# Varying a nanobody against a phosphopantetheine-binding protein

The target was a phosphopantetheine-binding protein from Actinomycetes: MWDDRFEQILRPFLPFLPPQEELTPESDLKDLGLDSLGTVQLLGTLEEDYQVRFRDSALTMDTFRTAGVLWDTVRGMLQSTAS

The starting nanobody, numbered sequentially along its chain, was: QVQLVETGGGLVQPGGSLRLSCTASGFTSGIAYERWVRQAPGKGLEWLSGIIIFNGRRTYADSVKGRFTISRDNAKNTLYLQMNSLQPDDTAVYFCAAIEFVDDPYTGPSDLKLYWGQGTQVTVSS

The predicted pose of the binder on its target:
Amino acid sequence: MWDDRFEQILRPFLPFLPPQEELTPESDLKDLGLDSLGTVQLLGTLEEDYQVRFRDSALTMDTFRTAGVLWDTVRGMLQSTAS
Amino acid sequence: QVQLVETGGGLVQPGGSLRLSCTASGFTSGIAYERWVRQAPGKGLEWLSGIIIFNGRRTYADSVKGRFTISRDNAKNTLYLQMNSLQPDDTAVYFCAAIEFVDDPYTGPSDLKLYWGQGTQVTVSS
Repeated sequence: MWDDRFEQILRPFLPFLPPQEELTPESDLKDLGLDSLGTVQLLGTLEEDYQVRFRDSALTMDTFRTAGVLWDTVRGMLQSTAS
Repeated sequence: QVQLVETGGGLVQPGGSLRLSCTASGFTSGIAYERWVRQAPGKGLEWLSGIIIFNGRRTYADSVKGRFTISRDNAKNTLYLQMNSLQPDDTAVYFCAAIEFVDDPYTGPSDLKLYWGQGTQVTVSS
């Protein structure tokens, strides 16, 4: 679904995800250890690495609930920028 | 409630420099991430740079890397954007934005709130 780049960015923010365990679109990021500080760092990292701006509507805690929702948000911003 | 006020915009010649300031006031203790965004005439909003408050990590759009520097004076709650080597296509309204994490110690779940300044005009022209 997502590329290796997204997963490489996301995994360091998930200390409770074992290295061999699969990250899936349904994986709950808070359950995997994403906290408030991690969320801020992840936001900044995604904006820089993908060269995107999280829009006001995307700046909710729901955006960071699962890996799938976060990826869909990032992908949507990339498609808007490219178009 | 957070209020952001930008200052430092103006008219500058190509190759020149400006430093923008954005002062935050109100209940600012929850601000976790700040960024600069601009809007050129007839264009959408373009992210330029961000700073993570707790560790000072700075990020930049490729279009401004090496020319613009974000910084923050935490004691003054003031965000800066130092802009060097300005060119006519840097002409835009520049906004600061702040992201507040709103924690409720009673219920637990955090929330995010986004605040915008009013913008300051930067014009790069001979």

Every structure and binding effect described here was computed, not measured.

## CDR3 beside the target's Ser36

The first step changed the binder's Phe101 to Leu and Ser110 to Glu. Phe101 had rested against the target's helical Ser36, Thr39 and Val40, while Ser110 only grazed its Met61. Together, the mutations strengthened predicted binding, and this variant became the running best.

Leu101 still touched the target's Ser36 and Val40, and Glu110 lay against Ser36 and hydrogen-bonded to it. A longer side chain able to accept a bond from that serine may have helped, though the two mutations were not tested separately.

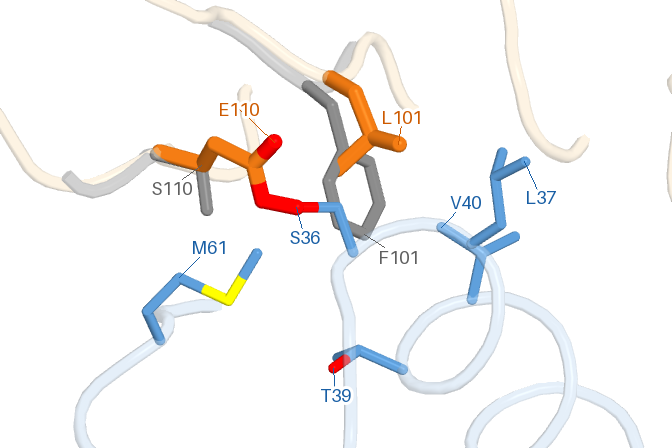
Phe101 to Leu and Ser110 to Glu, with old side chains gray, new ones orange and target residues, including Ser36 and Val40, blue. Dashes in these pictures mark polar contacts in a single prediction; some don't hold up in repeat predictions, and the text doesn't count them.

## Around the target's Glu47, Glu48 and Leu59

Next came Arg35 to Glu, Arg58 to Lys and Glu110 to Ala. Arg35, in CDR1, had formed a salt bridge with the target's Glu47 and a hydrogen bond to the backbone of the target's Phe54. Arg58 had brushed the target's Glu48, and Glu110 had bonded to its Ser36.

The variant showed far poorer predicted binding and could not be placed reliably on the target. Putting a negative charge beside Glu47 was a likely cause, although Ala110 also lacked a side chain that could bond to Ser36.

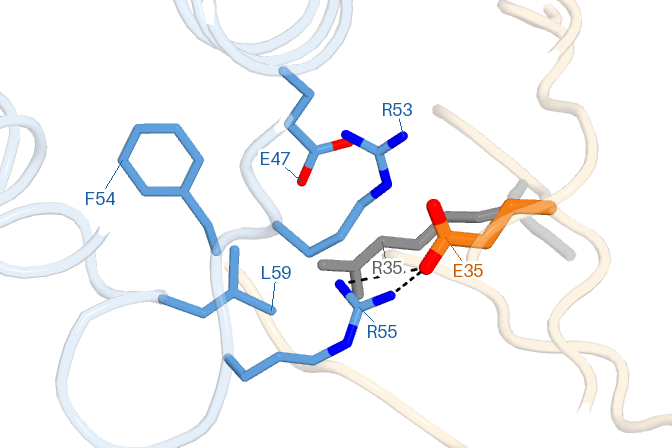
Arg35 to Glu, near the target's Glu47, Arg53 and Phe54.

Thr59 to Arg and Ile99 to Trp replaced binder residues that had leaned on the target's Glu48 and Leu59, respectively. In this binder, the pair sharply reduced predicted binding, and no trustworthy complex emerged. Both replacements were much bulkier, so crowding at either site might have outweighed any attraction between the arginine and Glu48.

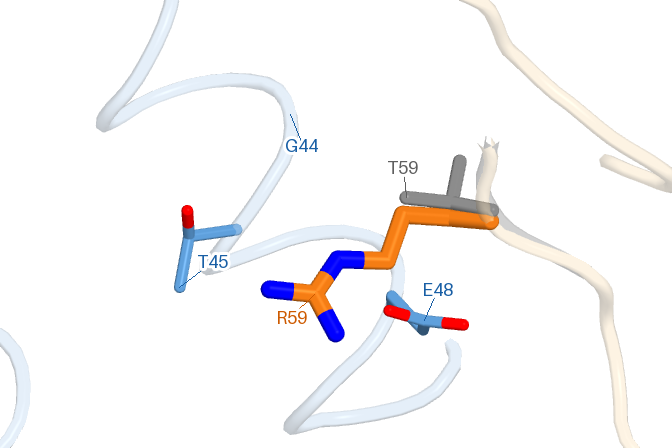
Thr59 to Arg, overlaid on the earlier design's pose beside the target's Gly44, Thr45 and Glu48.

Tyr33 to Phe removed a hydroxyl from CDR1. The tyrosine had lain across the target's Val40, Leu43, Gly44 and Glu47, with a hydrogen bond to Glu47. The variant was predicted to bind the target far worse, and its position was uncertain. Because phenylalanine keeps the ring, the result suggested that the hydroxyl mattered, probably as a donor to the glutamate's carboxylate.

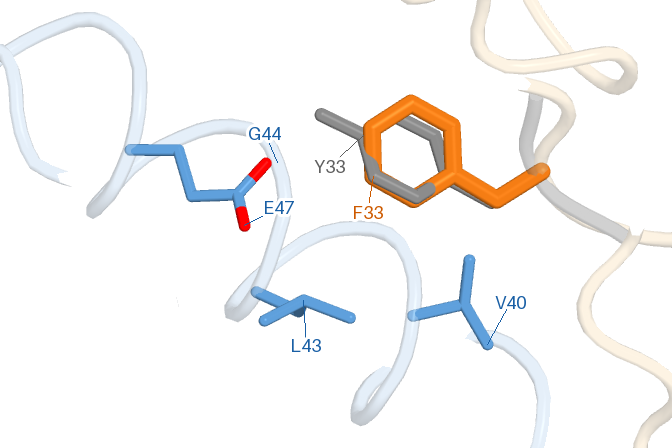
Tyr33 to Phe, with the target's Val40, Leu43, Gly44 and Glu47.

Ile99 to Leu moved a branch in the CDR3 side chain that touched the target's Leu59. Computed affinity came out about level, so the running best kept isoleucine. Leu99 also touched Leu59, while the binder's Asn55 gained a hydrogen bond to the target's Gln41 and its Leu101 lost contact with the target's Val40. The site seemed to accept either shape of medium-sized hydrophobic residue.

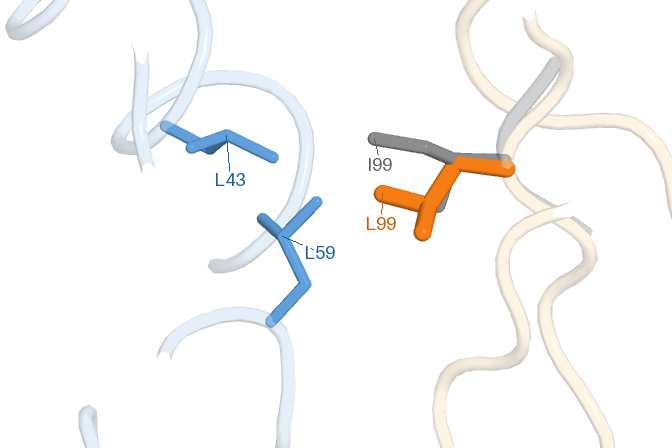
Ile99 to Leu, next to the target's Leu43 and Leu59.

## The Asp56 side of the target, and the binder's CDR2

Leu114 to Ser shortened a CDR3 residue that had sat against the target's Asp56 and Leu59. Compared with the running best, it was predicted to enhance affinity, and it was carried forward.

Ser114 exchanged that packing for a hydrogen bond to Asp56. A small hydroxyl plausibly suited the charged aspartate better than a hydrocarbon did. The binder's Asn55 also bonded to the target's Gln41, but that bond had appeared in the previous step without a net benefit.

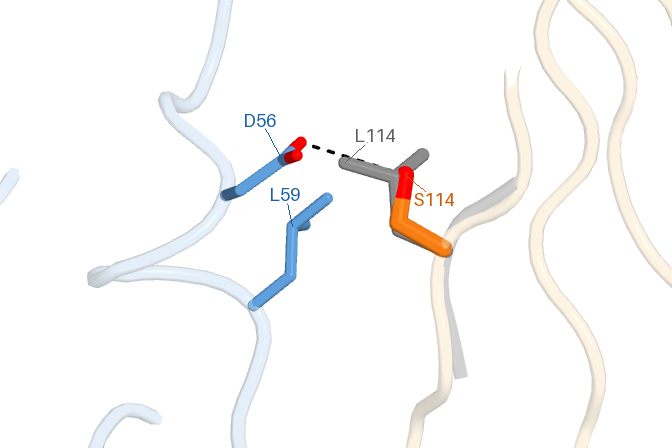
Leu114 to Ser, beside the target's Asp56 and Leu59.

The following step combined Phe54 to Ala, Arg57 to His and Ser114 to Asp. In CDR2, the binder's Phe54 had covered the target's Leu37 and Gln41, and Arg57 had made a hydrogen bond to the target's Thr45 and a salt bridge with its Glu48. Ser114 had held the bond to Asp56. These mutations greatly weakened modelled binding.

Ala54 scarcely reached Leu37, His57 made no lasting contact, and Asp114 touched the target's Leu59 instead of bonding to Asp56. Some packing appeared elsewhere, but the binder's Tyr33 and Trp47 lost contacts with the target's Glu47. The loss of CDR2 interactions and repulsion between the aspartates could each have contributed.

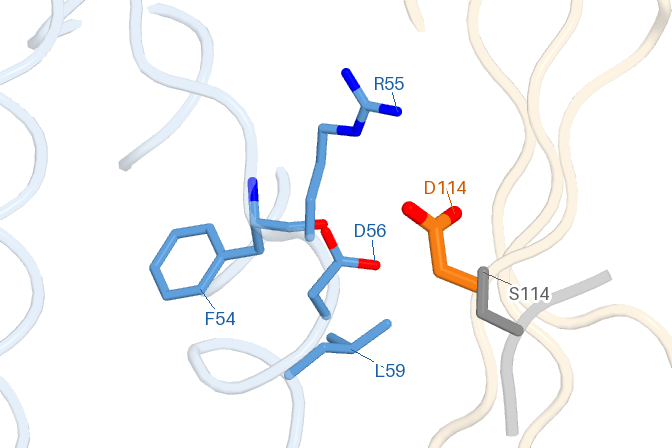
Ser114 to Asp, among the target's Phe54, Arg55, Asp56 and Leu59.

## The loops along the target's helical face

Tyr33 to Phe was then tried with Ser114 in place. As before, the tyrosine had spanned the target's Val40, Leu43, Gly44 and Glu47 and bonded to Glu47. The variant showed much poorer binding in the prediction.

This time a complex could be modelled, with Phe33 touching Leu43 and Glu47 but making no hydrogen bond. The binder's Trp47, Asn55 and Tyr60 lost bonds too, and new ones from CDR3 to the target's Ser36 and Lys30 apparently did not compensate. The hydroxyl may have helped position the wider interface.

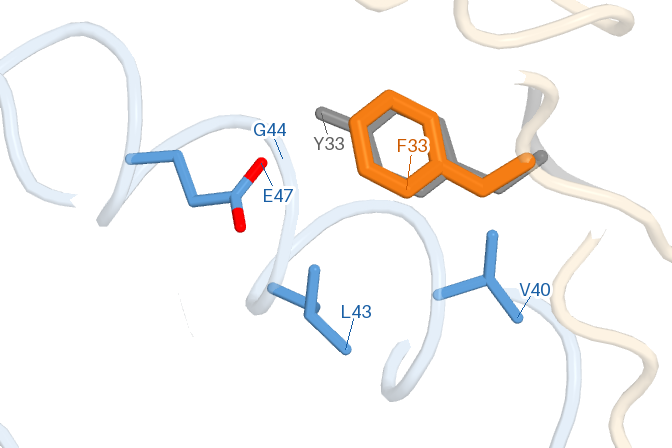
Tyr33 to Phe, facing the target's Val40, Leu43, Gly44 and Glu47.

Ala32 to Met, Asn55 to Ile and Leu112 to Asn altered each of the binder's CDRs. Ala32 had touched the target's Val40, Asn55 had bonded to its Gln41, and Leu112 had nestled against its Leu59, Thr60 and Met61. In this binder, the combination severely reduced expected binding and left no dependable pose. Crowding at 32, a lost polar group at 55 and an amide on a largely hydrophobic patch at 112 were all possible causes.

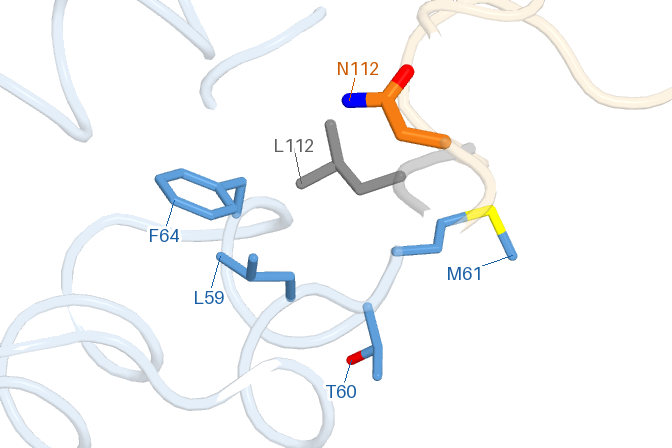
Leu112 to Asn, by the target's Leu59, Thr60, Met61 and Phe64.

Asp103 to Glu lengthened a CDR3 residue that had no persistent contact with the target. The variant was predicted to bind about as well, and the running best was retained. Glu103 found no regular partner either, which probably explained why the extra length mattered so little.

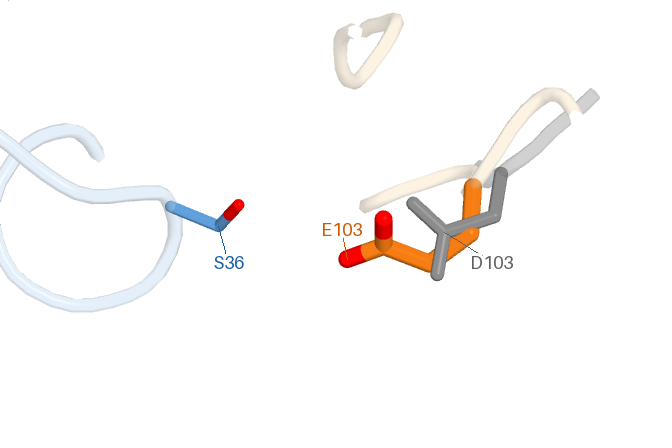
Asp103 to Glu, shown with the target's Ser36.

Phe54 to Trp enlarged the binder's ring over the target's Leu37 and Gln41. Predicted affinity stayed essentially flat, and the mutation was not kept. Trp54 covered the same residues, while the binder's Ile52 shifted from the target's Gln41 to its Val40. There appeared to be room for a larger aromatic, but little to gain from one.

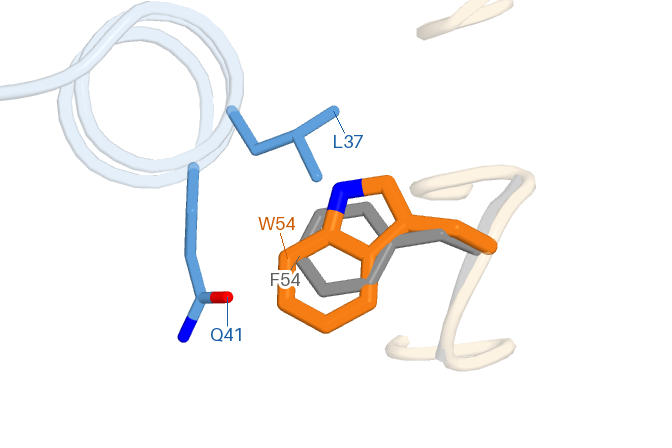
The binder's Phe54 to Trp, against the target's Leu37 and Gln41.

Tyr33 to Trp replaced the ring that had bonded to the target's Glu47 and also touched its Val40, Leu43 and Gly44. Relative to the running best, this was predicted to reduce affinity drastically, and no convincing binding pose was found. Tryptophan can donate a hydrogen bond, but its larger ring and differently placed donor probably could not reproduce tyrosine's fit against the helix.

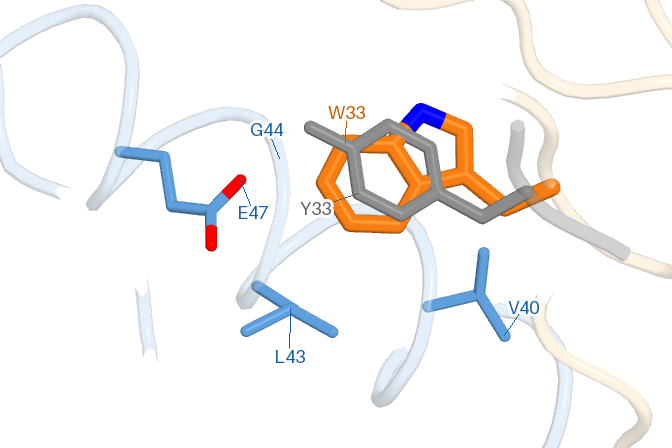
Tyr33 to Trp, alongside the target's Val40, Leu43, Gly44 and Glu47.

## The partners of the target's Ser36 and Glu47

Leu101 to Ser and Glu110 to Tyr returned to CDR3. Leu101 had touched the target's Ser36 and Val40, and Glu110 had hydrogen-bonded to Ser36. The pair greatly weakened computed binding, with no reliable placement of the binder. Serine offered less hydrophobic surface, and tyrosine put a bulky ring in place of a flexible carboxylate. Either or both might have been responsible.

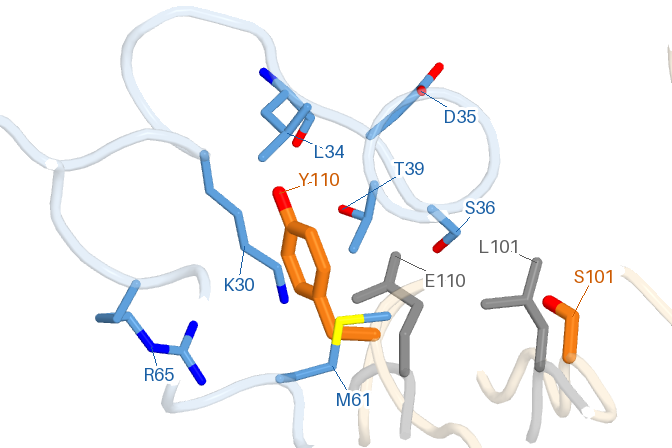
Leu101 to Ser and Glu110 to Tyr, overlaid on the earlier design's pose near the target's Asp35, Ser36, Thr39 and Met61.

Arg35 to Tyr changed only the binder residue that had formed the salt bridge with the target's Glu47. The variant showed far poorer predicted binding, and the complex could not be modelled with confidence. A neutral ring cannot form that ion pair, so the arginine's charge, and perhaps its flexible reach, seemed important. This agreed with the earlier variant carrying Glu35.

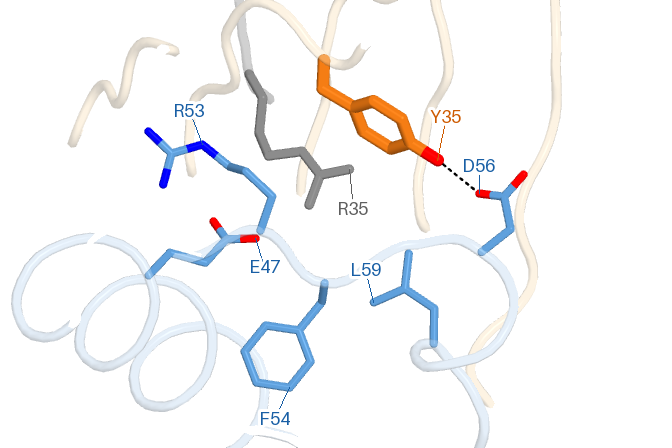
Arg35 to Tyr, near the target's Glu47, Arg53 and Phe54.

## CDR3 across the target's Leu43, Leu59 and Met61

Another step combined Ile99 to Val, Asp103 to Thr and Pro109 to Glu. Ile99 had touched the target's Leu59, while the other two had made no consistent contact. In this binder, the mutations boosted predicted binding, and all three entered the running best.

Val99 now touched the target's Leu43, while Thr103 and Glu109 remained without stable partners. The binder's Asp111 gained a hydrogen bond to the backbone of the target's Met61, although Tyr33 stopped packing against Val40 and Glu110 against Ser36. The loop may have settled differently, but the contacts did not reveal which mutation helped.

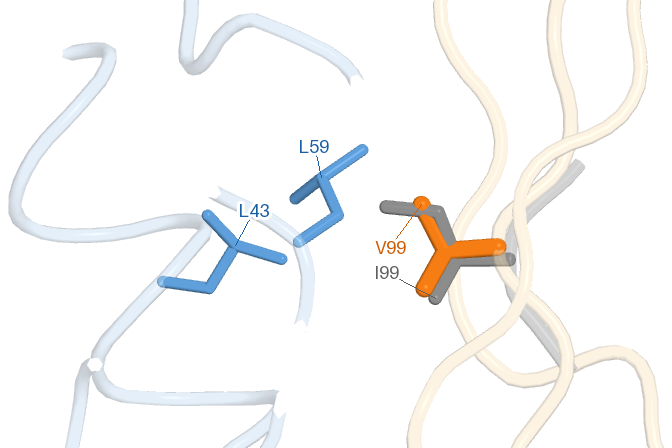
Ile99 to Val, with the target's Leu43 and Leu59.

Arg35 to Met, Leu112 to Glu and Lys113 to Val followed. Arg35 had engaged the target's Glu47 and Phe54 backbone, Leu112 had covered its Leu59, Thr60 and Met61, and Lys113 had only skimmed its Leu59. The variant was expected to bind the target much worse, and had no credible pose. Methionine lacked the charge for a salt bridge, and glutamate brought a charge to a hydrophobic patch, both plausible reasons for the drop.

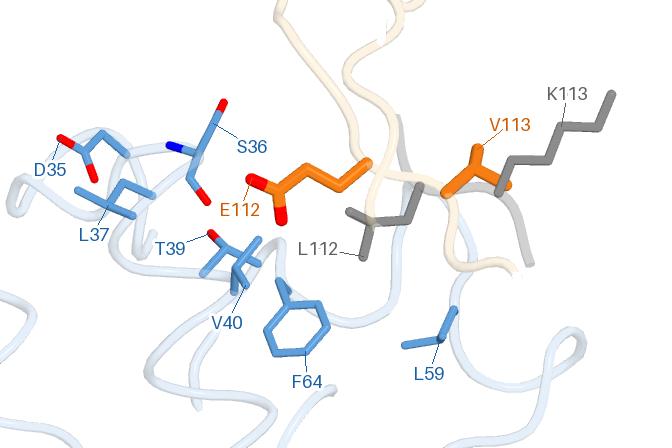
Leu112 to Glu and Lys113 to Val, with target residues including Thr39, Val40, Leu59 and Phe64.

Phe54 to Glu, Leu101 to Tyr and Ser114 to His were also tried together. The binder's Phe54 had rested on the target's Leu37 and Gln41, Leu101 had touched its Ser36, and Ser114 had bonded to its Asp56. Computed affinity fell steeply.

Glu54 kept only the Leu37 contact, Tyr101 reached the target's Ser36, Val40 and Met61, and His114 lay against Asp56 and Leu59 without a hydrogen bond. The binder's Asn55, Glu110 and Asp111 lost their hydrogen bonds, though Glu110 gained a salt bridge with the target's Lys30. The added contacts apparently could not replace those bonds and the aromatic packing at 54.

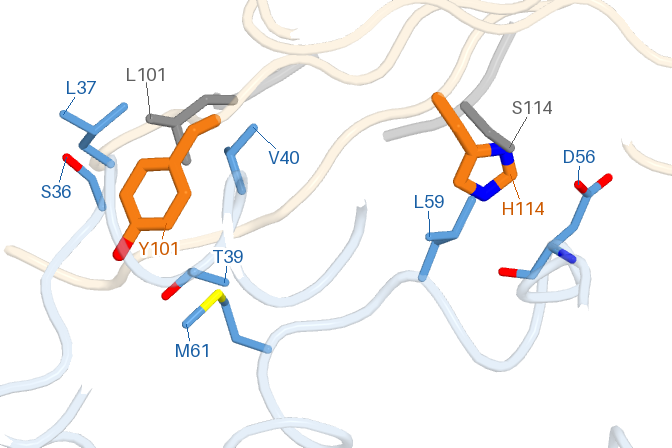
Leu101 to Tyr and Ser114 to His, among the target's Ser36, Val40, Asp56, Leu59 and Met61.

## The whole interface

The best design overall carried Ile99 to Val, Phe101 to Leu, Asp103 to Thr, Pro109 to Glu, Ser110 to Glu and Leu114 to Ser, all in CDR3. It was predicted to bind far better than the start, and its interface was modelled with confidence.

Its sequence was: QVQLVETGGGLVQPGGSLRLSCTASGFTSGIAYERWVRQAPGKGLEWLSGIIIFNGRRTYADSVKGRFTISRDNAKNTLYLQMNSLQPDDTAVYFCAAVELVTDPYTGEEDLKSYWGQGTQVTVSS

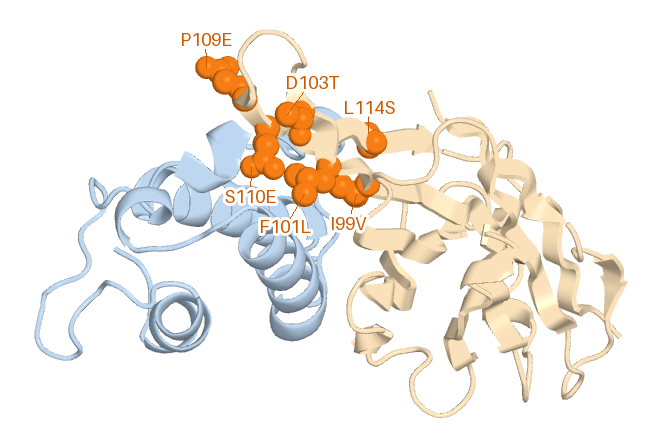
The final complex, with the target pale blue, the binder pale orange and side chains that differ from the start as orange spheres.

The predictions most clearly favored tyrosine at binder position 33 and arginine at 35, giving the target's Glu47 a hydrogen-bond donor and a positive charge. At 114, they preferred a small hydroxyl to leucine beside the target's Asp56. Either phenylalanine or tryptophan served at binder position 54, and a modest aliphatic residue suited 99.

With less certainty, because the mutations came in groups, they favored the binder's Leu101 and Glu110 at the target's Ser36, a hydrophobic Leu112 over its Leu59 to Met61, a polar Asn55 at its Gln41 and a positive Arg57 at its Glu48. The binder's framework, including Trp47 and Trp116, also contacted the target but was never varied.

The clearest things to avoid were phenylalanine or tryptophan at 33 and losing the arginine at 35. Acidic residues at 35, 54, 112 or 114, and much bulkier ones at 32, 59 or 99, appeared only in combinations predicted to bind far worse, so they remained suspect without being individually tested.